Side-chain replacements in an antibody Fv directed at a Roadblock/LAMTOR2 domain

The target is a Roadblock/LAMTOR2 domain-containing protein from unclassified Nitrososphaerota.

Target sequence (residues cited without a prefix): MASKIENLEYVCKKIMDVDPTIRFVGVVNGKGKLIEGGPKQGVKPLVDQKESEMVLMEIALMARLRREHDIHLGPVNFTVSHREKVVLMTFPAGNDTIYVSATKEIDLGKVPFNISQILSSDIKK

Starting Fv (prefixes H: and L:, each chain numbered sequentially): VH: QVQLQESGAEVMKPGASVKISCKATGYNFARSVLEWMKQRPGGGLEYIGEILPGTGKAYYNEKFKGKATFTADTSSNTAYMQLSSLTSEDSAVYYCARRDRGEDYWGQGTTLTVSS VL: DIELTQSPATLSVTPGDSVSLSCRASQSVYSVLHWYQQKSHEPPRLLIKYADDLASGIPSRFSGSGSGTDFTLSINSVETEDFGMYFCGQHSLHSRTFGGGTKLEIK

The two are predicted to dock like this:
């Protein structure tokens, strides 16, 4: 079914521990609300509350738009937005989206795939 | 129906240990985080920590490390919290709770009285 | 540590009055803020989840608003069964904390 995540907090904690570059891990529902997660201890936000809400809403909208092509292209495994100040990643999880931000030092050849593996093994079960 | 049934009230002497149980029905016990909370008379709620019963992995609020120990038995769908080295400050009502995507389901509470 | 500050500590009202209870967080909790009712000798009962989502079985006279750090629980036309304690609560990857509570009592 859409999601088998009965332990959202546990999954977020596992993802947070994948790499020291990770700044934030969260679960965003289809309405653009954060329903689990938060920043790594001691990390200060780069944007204010209003802009943070807009980012979360964008994540939910883009996930919906990207699903329009799943029949022909298959589901999205993850997305990456490499910005000057931050790396943003999203991972579909049923009707939800896992949102991860990290510093620019992140190994993008490795870390997004490690996160996908966690989600495949923990969500499917 | 999600239901959490806690063990009965306890009266204990200082220095003793007590084990409070929380039996779960109506959901996948092994795959859902189970939380423990403390409420002293006239006080607010305090988070003690949580356990994921299927893995046995537990997290403890720093204030309660060394005081509380969580275990779970997935064959009986029962979670346990042991409180050690009891003092009068441990006298409180203790709740177990299950979180499910924003919904909280609470046990009825276990009253612990520590007196000489 | 995310502190939740509730105000006022006590509201004395007559049934039929409408009231608002405040919860302020020491840092952003996004929308991960829940409201609970607790009557004497009972466990907390979830009223509002995620700032503004009414929990199952809760009357529509209850509503929530806010995000980030400032949150409000509103009760439209208080009924006699509504008297008791109200708590806000949040959880994050590193903590779960509750406000000190607001007592809603009959005037």
């Amino acid at each position: 079914m859409a999601s088998k995540i009965e332990n959202l907090e546990y999954v977020c904690k596992k993802i947070m521990d994948v790499d020291p570059t990770i700044r934030f891990v969260g679960v965003v529902n289809g309405k653009g609300k954060l329903i689990e997660g938060g920043p790594k201890q001691g990390v200060k936000p780069l944007v204010d509350q209003k802009e943070s809400e807009m980012v979360l809403m964008e994540i939910a909208l883009m996930a919906r738009l990207r699903r329009e092509h799943d029949i022909h292209l298959g589901p999205v495994n993850f997305t990456v937005s490499h910005r000057e100040k931050v790396v943003l990643m999203t991972f579909p999880a049923g009707n939800d989206t896992i949102y991860v931000s990290a510093t620019k030092e992140i190994d993008l050849g490795k870390v997004p795939f490690n996160i996908s593996q966690i989600l495949s093994s923990d969500i499917k079960k | 129906q999600v239901q959490l049934q806690e063990s009965g009230a306890e009266v204990m002497k200082p220095g003793a240990s007590v084990k409070i149980s929380c039996k779960a029905t109506g959901y996948n016990f092994a795959r859902s985080v189970l939380e423990w909370m403390k409420q002293r008379p006239g006080g607010g709620l305090e988070y003690i920590g949580e356990i994921l019963p299927g893995t046995g992995k537990a997290y403890y609020n720093e204030k309660f490390k060394g005081k509380a120990t969580f275990t779970a038995d997935t064959s009986s769908n029962t979670a346990y919290m042991q409180l050690s080295s009891l003092t009068s400050e441990d006298s409180a009502v203790y709740y177990c709770a299950r979180r499910d995507r924003g919904e909280d389901y609470w046990g009825q509470g276990t009253t612990l009285t520590v007196s000489s | 540590d995310i502190e939740l500050t509730q105000s006022p500590a006590t509201l004395s009202v007559t049934p039929g009055d409408s009231v608002s209870l405040s919860c302020r967080a020491s840092q952003s909790v996004y929308s991960v803020l829940h409201w609970y009712q607790q009557k004497s000798h009972e466990p907390p009962r979830l009223l509002i989840k995620y700032a503004d989502d009414l929990a199952s079985g809760i009357p529509s006279r209850f509503s929530g608003s806010g995000s980030g750090t400032d949150f409000t629980l509103s009760i439209n036309s208080v009924e006699t069964e509504d008297f008791g304690m109200y708590f806000c609560g949040q959880h994050s990857l590193h903590s779960r904390t509750f406000g000190g509570g607001t007592k809603l009592e009959i005037k």

All structures and binding effects are computed rather than measured, and may be mistaken.

1. With the starting design as the reference, the predicted binding outcome for L:Leu93Met is a wash. In CDR-L3, leucine rests against Gly37, whereas the longer methionine also reaches Gly38 and the helix residues Cys12, Lys13 and Met16. The wider contact brings no evident benefit, and leucine stays.

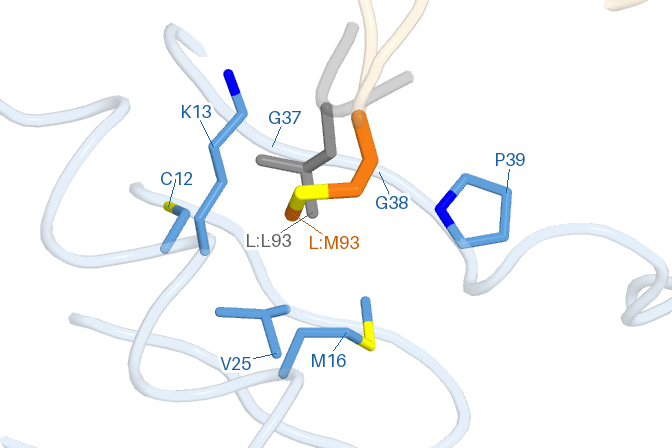
L:Leu93Met, with the old side chain in gray, the new in orange, and target residues including Cys12, Met16 and Gly37 in blue. The close-ups each come from a single predicted structure, whose polar contacts are dashed; the text counts only contacts that most of the models share.

2. L:Tyr50Trp seems to enhance predicted affinity, and the variant becomes the reference. Both residues at this CDR-L2 position make backbone-mediated hydrogen bonds with Lys33 and Ile35 and lie against Ile35. The unchanged contacts do not explain the gain, although the larger indole may cover this target loop more fully.

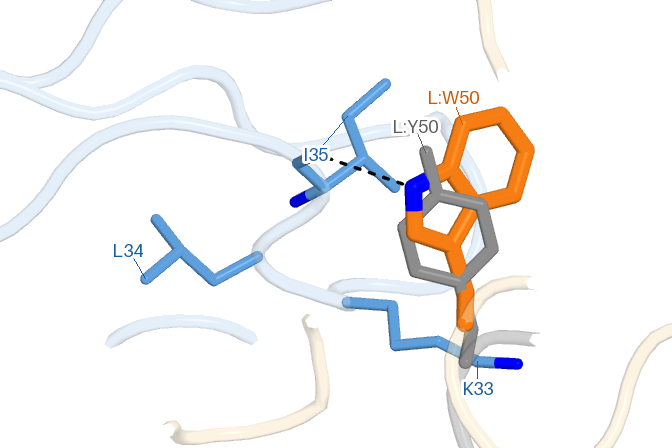
L:Tyr50Trp beside Lys33, Leu34 and Ile35.

3. Judged against the reference, H:Asn28Ser + L:Tyr30Phe + L:Asp52Thr confers no appreciable change in modelled binding. In CDR-H1, H:Ser28 gives up a marginal contact with Glu6. In CDR-L1, L:Phe30 keeps the tyrosine's partners, Phe24 and Leu34, and adds Leu56. In CDR-L2, L:Thr52 trades a salt bridge to Lys33 for a hydrogen bond. These effects may be small or may cancel, and none of the replacements is kept.

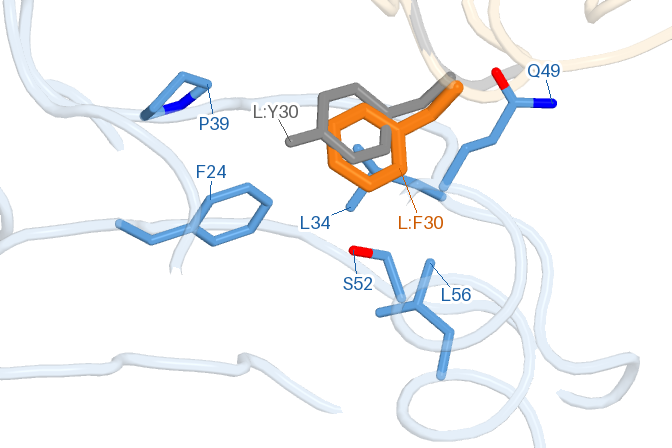
L:Tyr30Phe with Phe24, Leu34 and Leu56.

4. The variant carrying L:Val32Phe is predicted to be neutral for binding. Valine in CDR-L1 touches Leu34 and Ile35, and the ring extends this contact to Glu36 and Gly37. Neighboring L:Ser31 loses its packing against Lys33 while L:Trp50 gains it, so local adjustment may offset the added surface. The reference is unchanged.

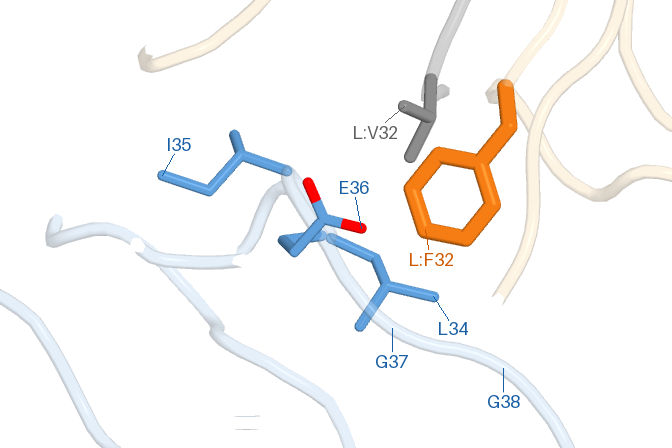
L:Val32Phe along the target segment from Leu34 to Gly38.

5. For L:Ser92Gly, the computed outcome is about even with the reference. Serine in CDR-L3 only grazes Gly37, and glycine is similarly peripheral to Gly37 and Lys13. The serine side chain appears to contribute little, but its removal is not adopted.

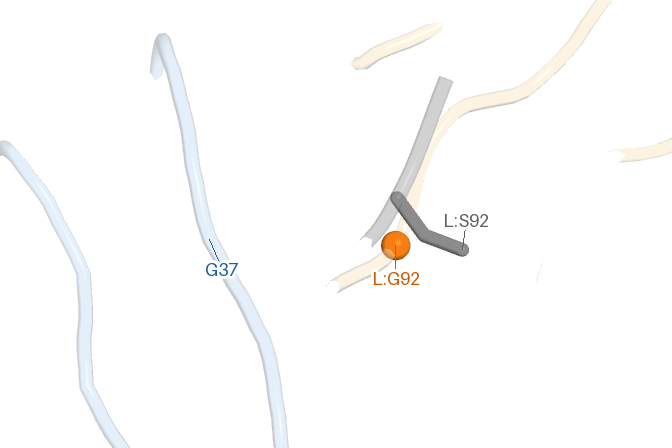
L:Ser92Gly near Gly37.

6. H:Arg31Leu + H:Arg101His + L:Ser92Asn seems to leave predicted affinity intact. In CDR-H1, H:Leu31 settles against Tyr10, where arginine only brushes Asn7, Ser121 and Asp122. In CDR-H3, H:His101 contacts Leu8 but lacks the arginine's salt bridge to Asp96, while L:Asn92 remains at the margin. New packing may compensate for the lost charge pair. The set is not carried forward.

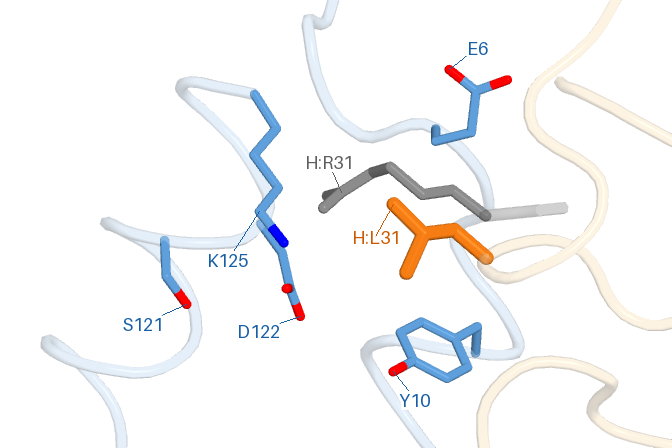
H:Arg31Leu with Tyr10, Ser121 and Asp122.

7. Relative to the reference, H:Asp100Asn confers essentially no change in expected binding. Acid and amide alike make only glancing contact with Glu6, which suggests that the charge at this CDR-H3 position matters little. Aspartate is retained.

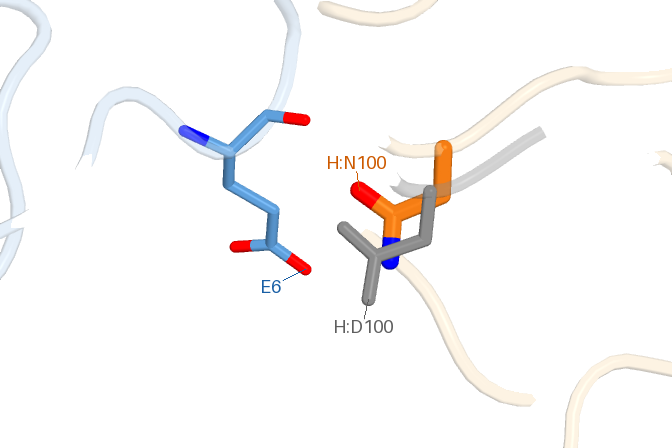
H:Asp100Asn near Glu6.

8. On its own, H:Arg101His is predicted to destabilize binding. Histidine meets Leu8 and hydrogen-bonds to the Ile5 backbone, but the salt bridge to Asp96 disappears. A short, mostly uncharged ring is probably a poor substitute for arginine opposite this carboxylate. The result suggests that the accompanying replacements in step 6 mask the cost, and arginine stays.

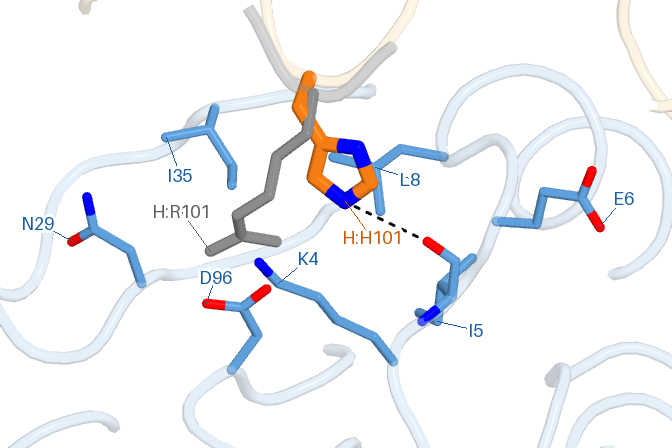
H:Arg101His with Ile5, Leu8 and Asp96.

9. The predicted outcome for L:Val32Leu, compared with the reference, is a gain. Leucine preserves the valine's contacts with Leu34 and Ile35 and adds Glu36, while CDR-H1 picks up packing against Glu6, Asn7 and Glu9. Since phenylalanine reaches further without benefit in step 4, fit probably matters more here than size. This variant becomes the reference.

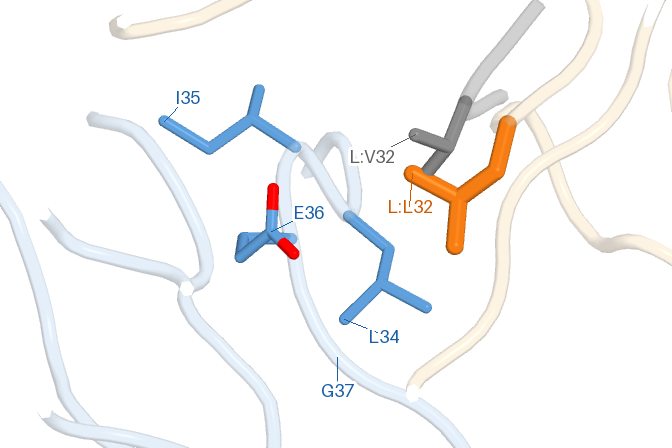
L:Val32Leu beside Leu34, Ile35 and Glu36.

10. L:Asp52Thr appears to leave modelled affinity about where it is. The salt bridge to Lys33 again becomes a hydrogen bond. Adjacent L:Asp53 also pairs with this lysine, which may make a second acid dispensable. The reference keeps its aspartate.

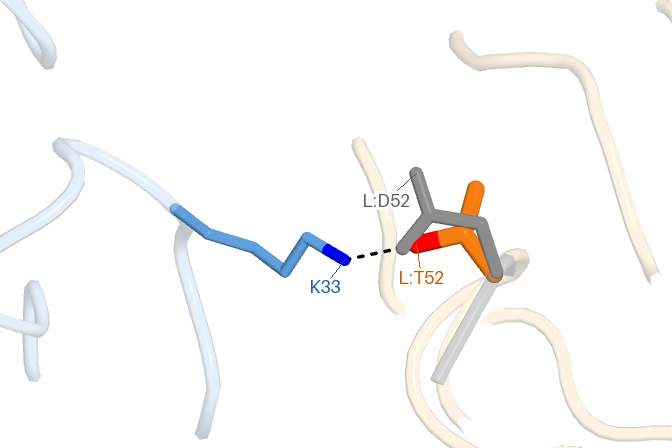
L:Asp52Thr beside Lys33.

11. Judged against the reference, H:Asp100His makes little difference to predicted binding. Aspartate skims Glu6 and Asn7, whereas histidine forms a hydrogen bond to the Glu6 backbone. Such a bond may do little more than replace one to water, and the replacement is set aside.

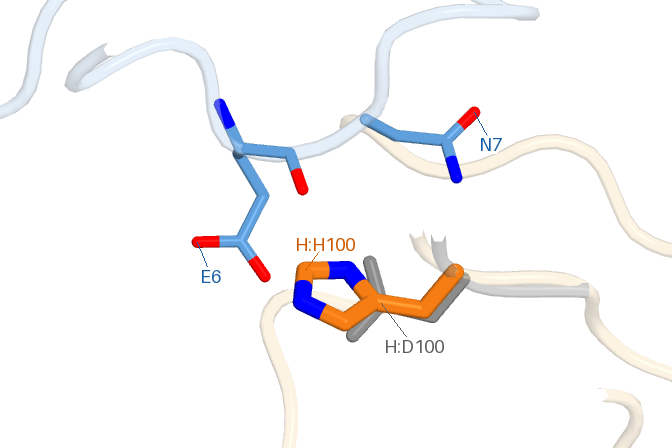
H:Asp100His with Glu6 and Asn7.

12. The H:Glu50Gln variant is computed to be neutral for binding. This CDR-H2 glutamate forms a salt bridge with Lys13 but also lies close to the like-charged Glu9. Glutamine hydrogen-bonds to both. An attraction and a repulsion are thus removed together, plausibly balancing out, and the reference stands.

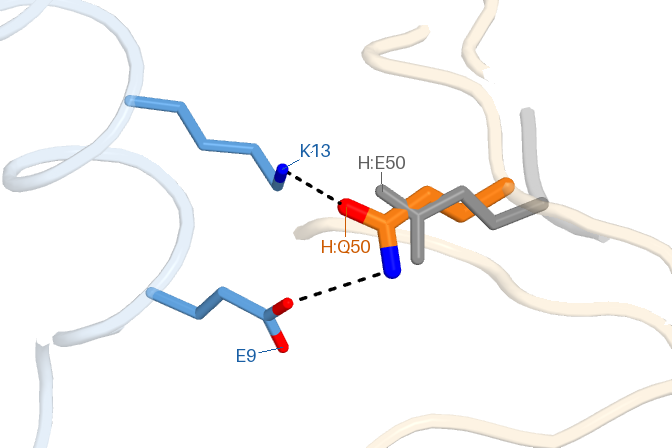
H:Glu50Gln with Glu9 and Lys13.

13. For H:Ala30Thr + L:Asp52Thr + L:Leu93Met, the predicted outcome is a gain over the reference, and all three are carried forward. H:Thr30 in CDR-H1, like alanine, scarcely reaches Tyr10, although neighboring H:Arg31 now lies against that ring. L:Thr52 holds Lys33 by a hydrogen bond in place of the salt bridge. L:Met93 keeps the leucine's contacts in this reference, including Cys12, Met16 and Gly37, and adds packing against Lys13 and Gly38. Each light-chain replacement is predicted to be neutral alone (methionine on an earlier background) and H:Ala30Thr is never isolated, so the credit belongs to the combination.

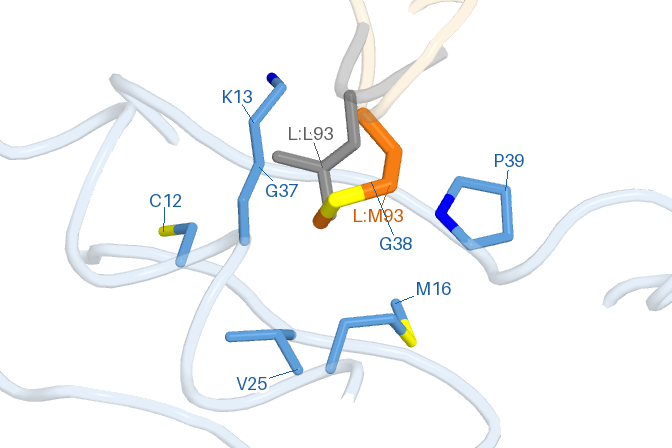
L:Leu93Met among Cys12, Lys13, Met16, Gly37 and Gly38.

14. H:Thr55Asp + L:Trp50Tyr + L:Met93Ile seems to diminish predicted affinity and is discarded. In CDR-H2, where H:Thr55 has no persistent contact, aspartate gains a salt bridge to Lys14 and a hydrogen bond to Tyr10. L:Tyr50 keeps the tryptophan's contacts but reverses the favorable replacement of step 2, and the shorter, branched L:Ile93 loses packing against Lys13 and Gly38. The light-chain changes may outweigh the new polar contacts, although the contributions cannot be separated.

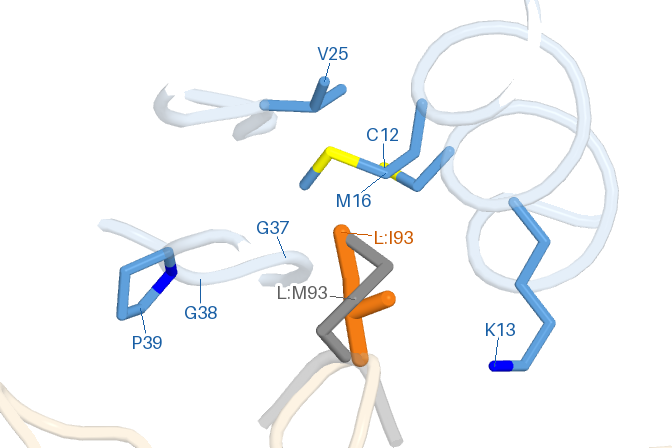
L:Met93Ile among Cys12, Lys13, Met16, Gly37 and Gly38.

15. Against the reference, H:Asn28His + H:Ser32Phe + H:Arg101Lys confers weaker computed binding. H:His28 loses the asparagine's hydrogen bond and packing with Glu6. Also in CDR-H1, H:Phe32 presses against Glu6 and Asn7, where serine is hardly engaged, and adjacent H:Arg31 loses its hold on Tyr10 and Ser121. H:Lys101 still touches Leu8 but, despite its charge, does not pair with Asp96. That loss echoes step 8, though the disturbance of CDR-H1 could equally be responsible. The reference is retained.

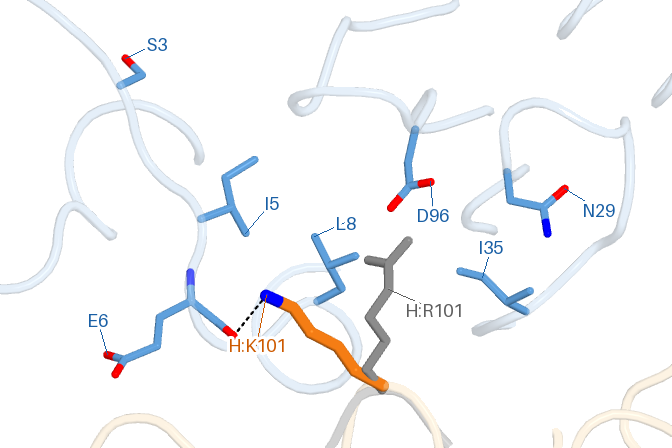
H:Arg101Lys with Ile5, Leu8 and Asp96.

The best design overall is that of step 13, which is predicted to bind far better than the start. It carries H:Ala30Thr + L:Val32Leu + L:Tyr50Trp + L:Asp52Thr + L:Leu93Met.

Final sequence: VH: QVQLQESGAEVMKPGASVKISCKATGYNFTRSVLEWMKQRPGGGLEYIGEILPGTGKAYYNEKFKGKATFTADTSSNTAYMQLSSLTSEDSAVYYCARRDRGEDYWGQGTTLTVSS VL: DIELTQSPATLSVTPGDSVSLSCRASQSVYSLLHWYQQKSHEPPRLLIKWATDLASGIPSRFSGSGSGTDFTLSINSVETEDFGMYFCGQHSMHSRTFGGGTKLEIK

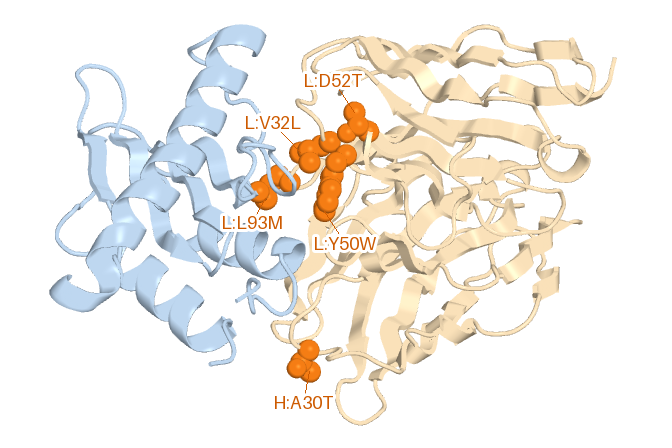
The final complex, with the target in pale blue, the binder in pale orange, and side chains that differ from the start as orange spheres.

The predictions favor close hydrophobic coverage of the target loop from Lys33 to Gly38. The clearest preferences are a large aromatic at L:Trp50 and a medium aliphatic at L:Leu32. Flexible L:Met93 spans this loop and the nearby helix, and is favored in combination with H:Thr30 and L:Thr52. Aromatic L:Tyr30 covers Phe24 and Leu34, and with L:Asp53 paired to Lys33, a neutral hydrogen-bonding residue suffices at L:Thr52.

On the heavy chain, the modelled interface sets basic side chains against target acids. H:Arg101 opposite Asp96 has the most direct support, while the pairings of H:Arg99 with Glu9 and Glu36, H:Lys57 with Asp17, and H:Arg31 with Asp122 are not tested singly. The predictions argue against giving up the Asp96 salt bridge without compensation, and against the combinations that replace L:Trp50 and L:Met93 or remodel CDR-H1 alongside H:Arg101Lys. They offer little reason to alter the peripheral H:Asp100 and L:Ser92, or to expect that added contact alone strengthens binding.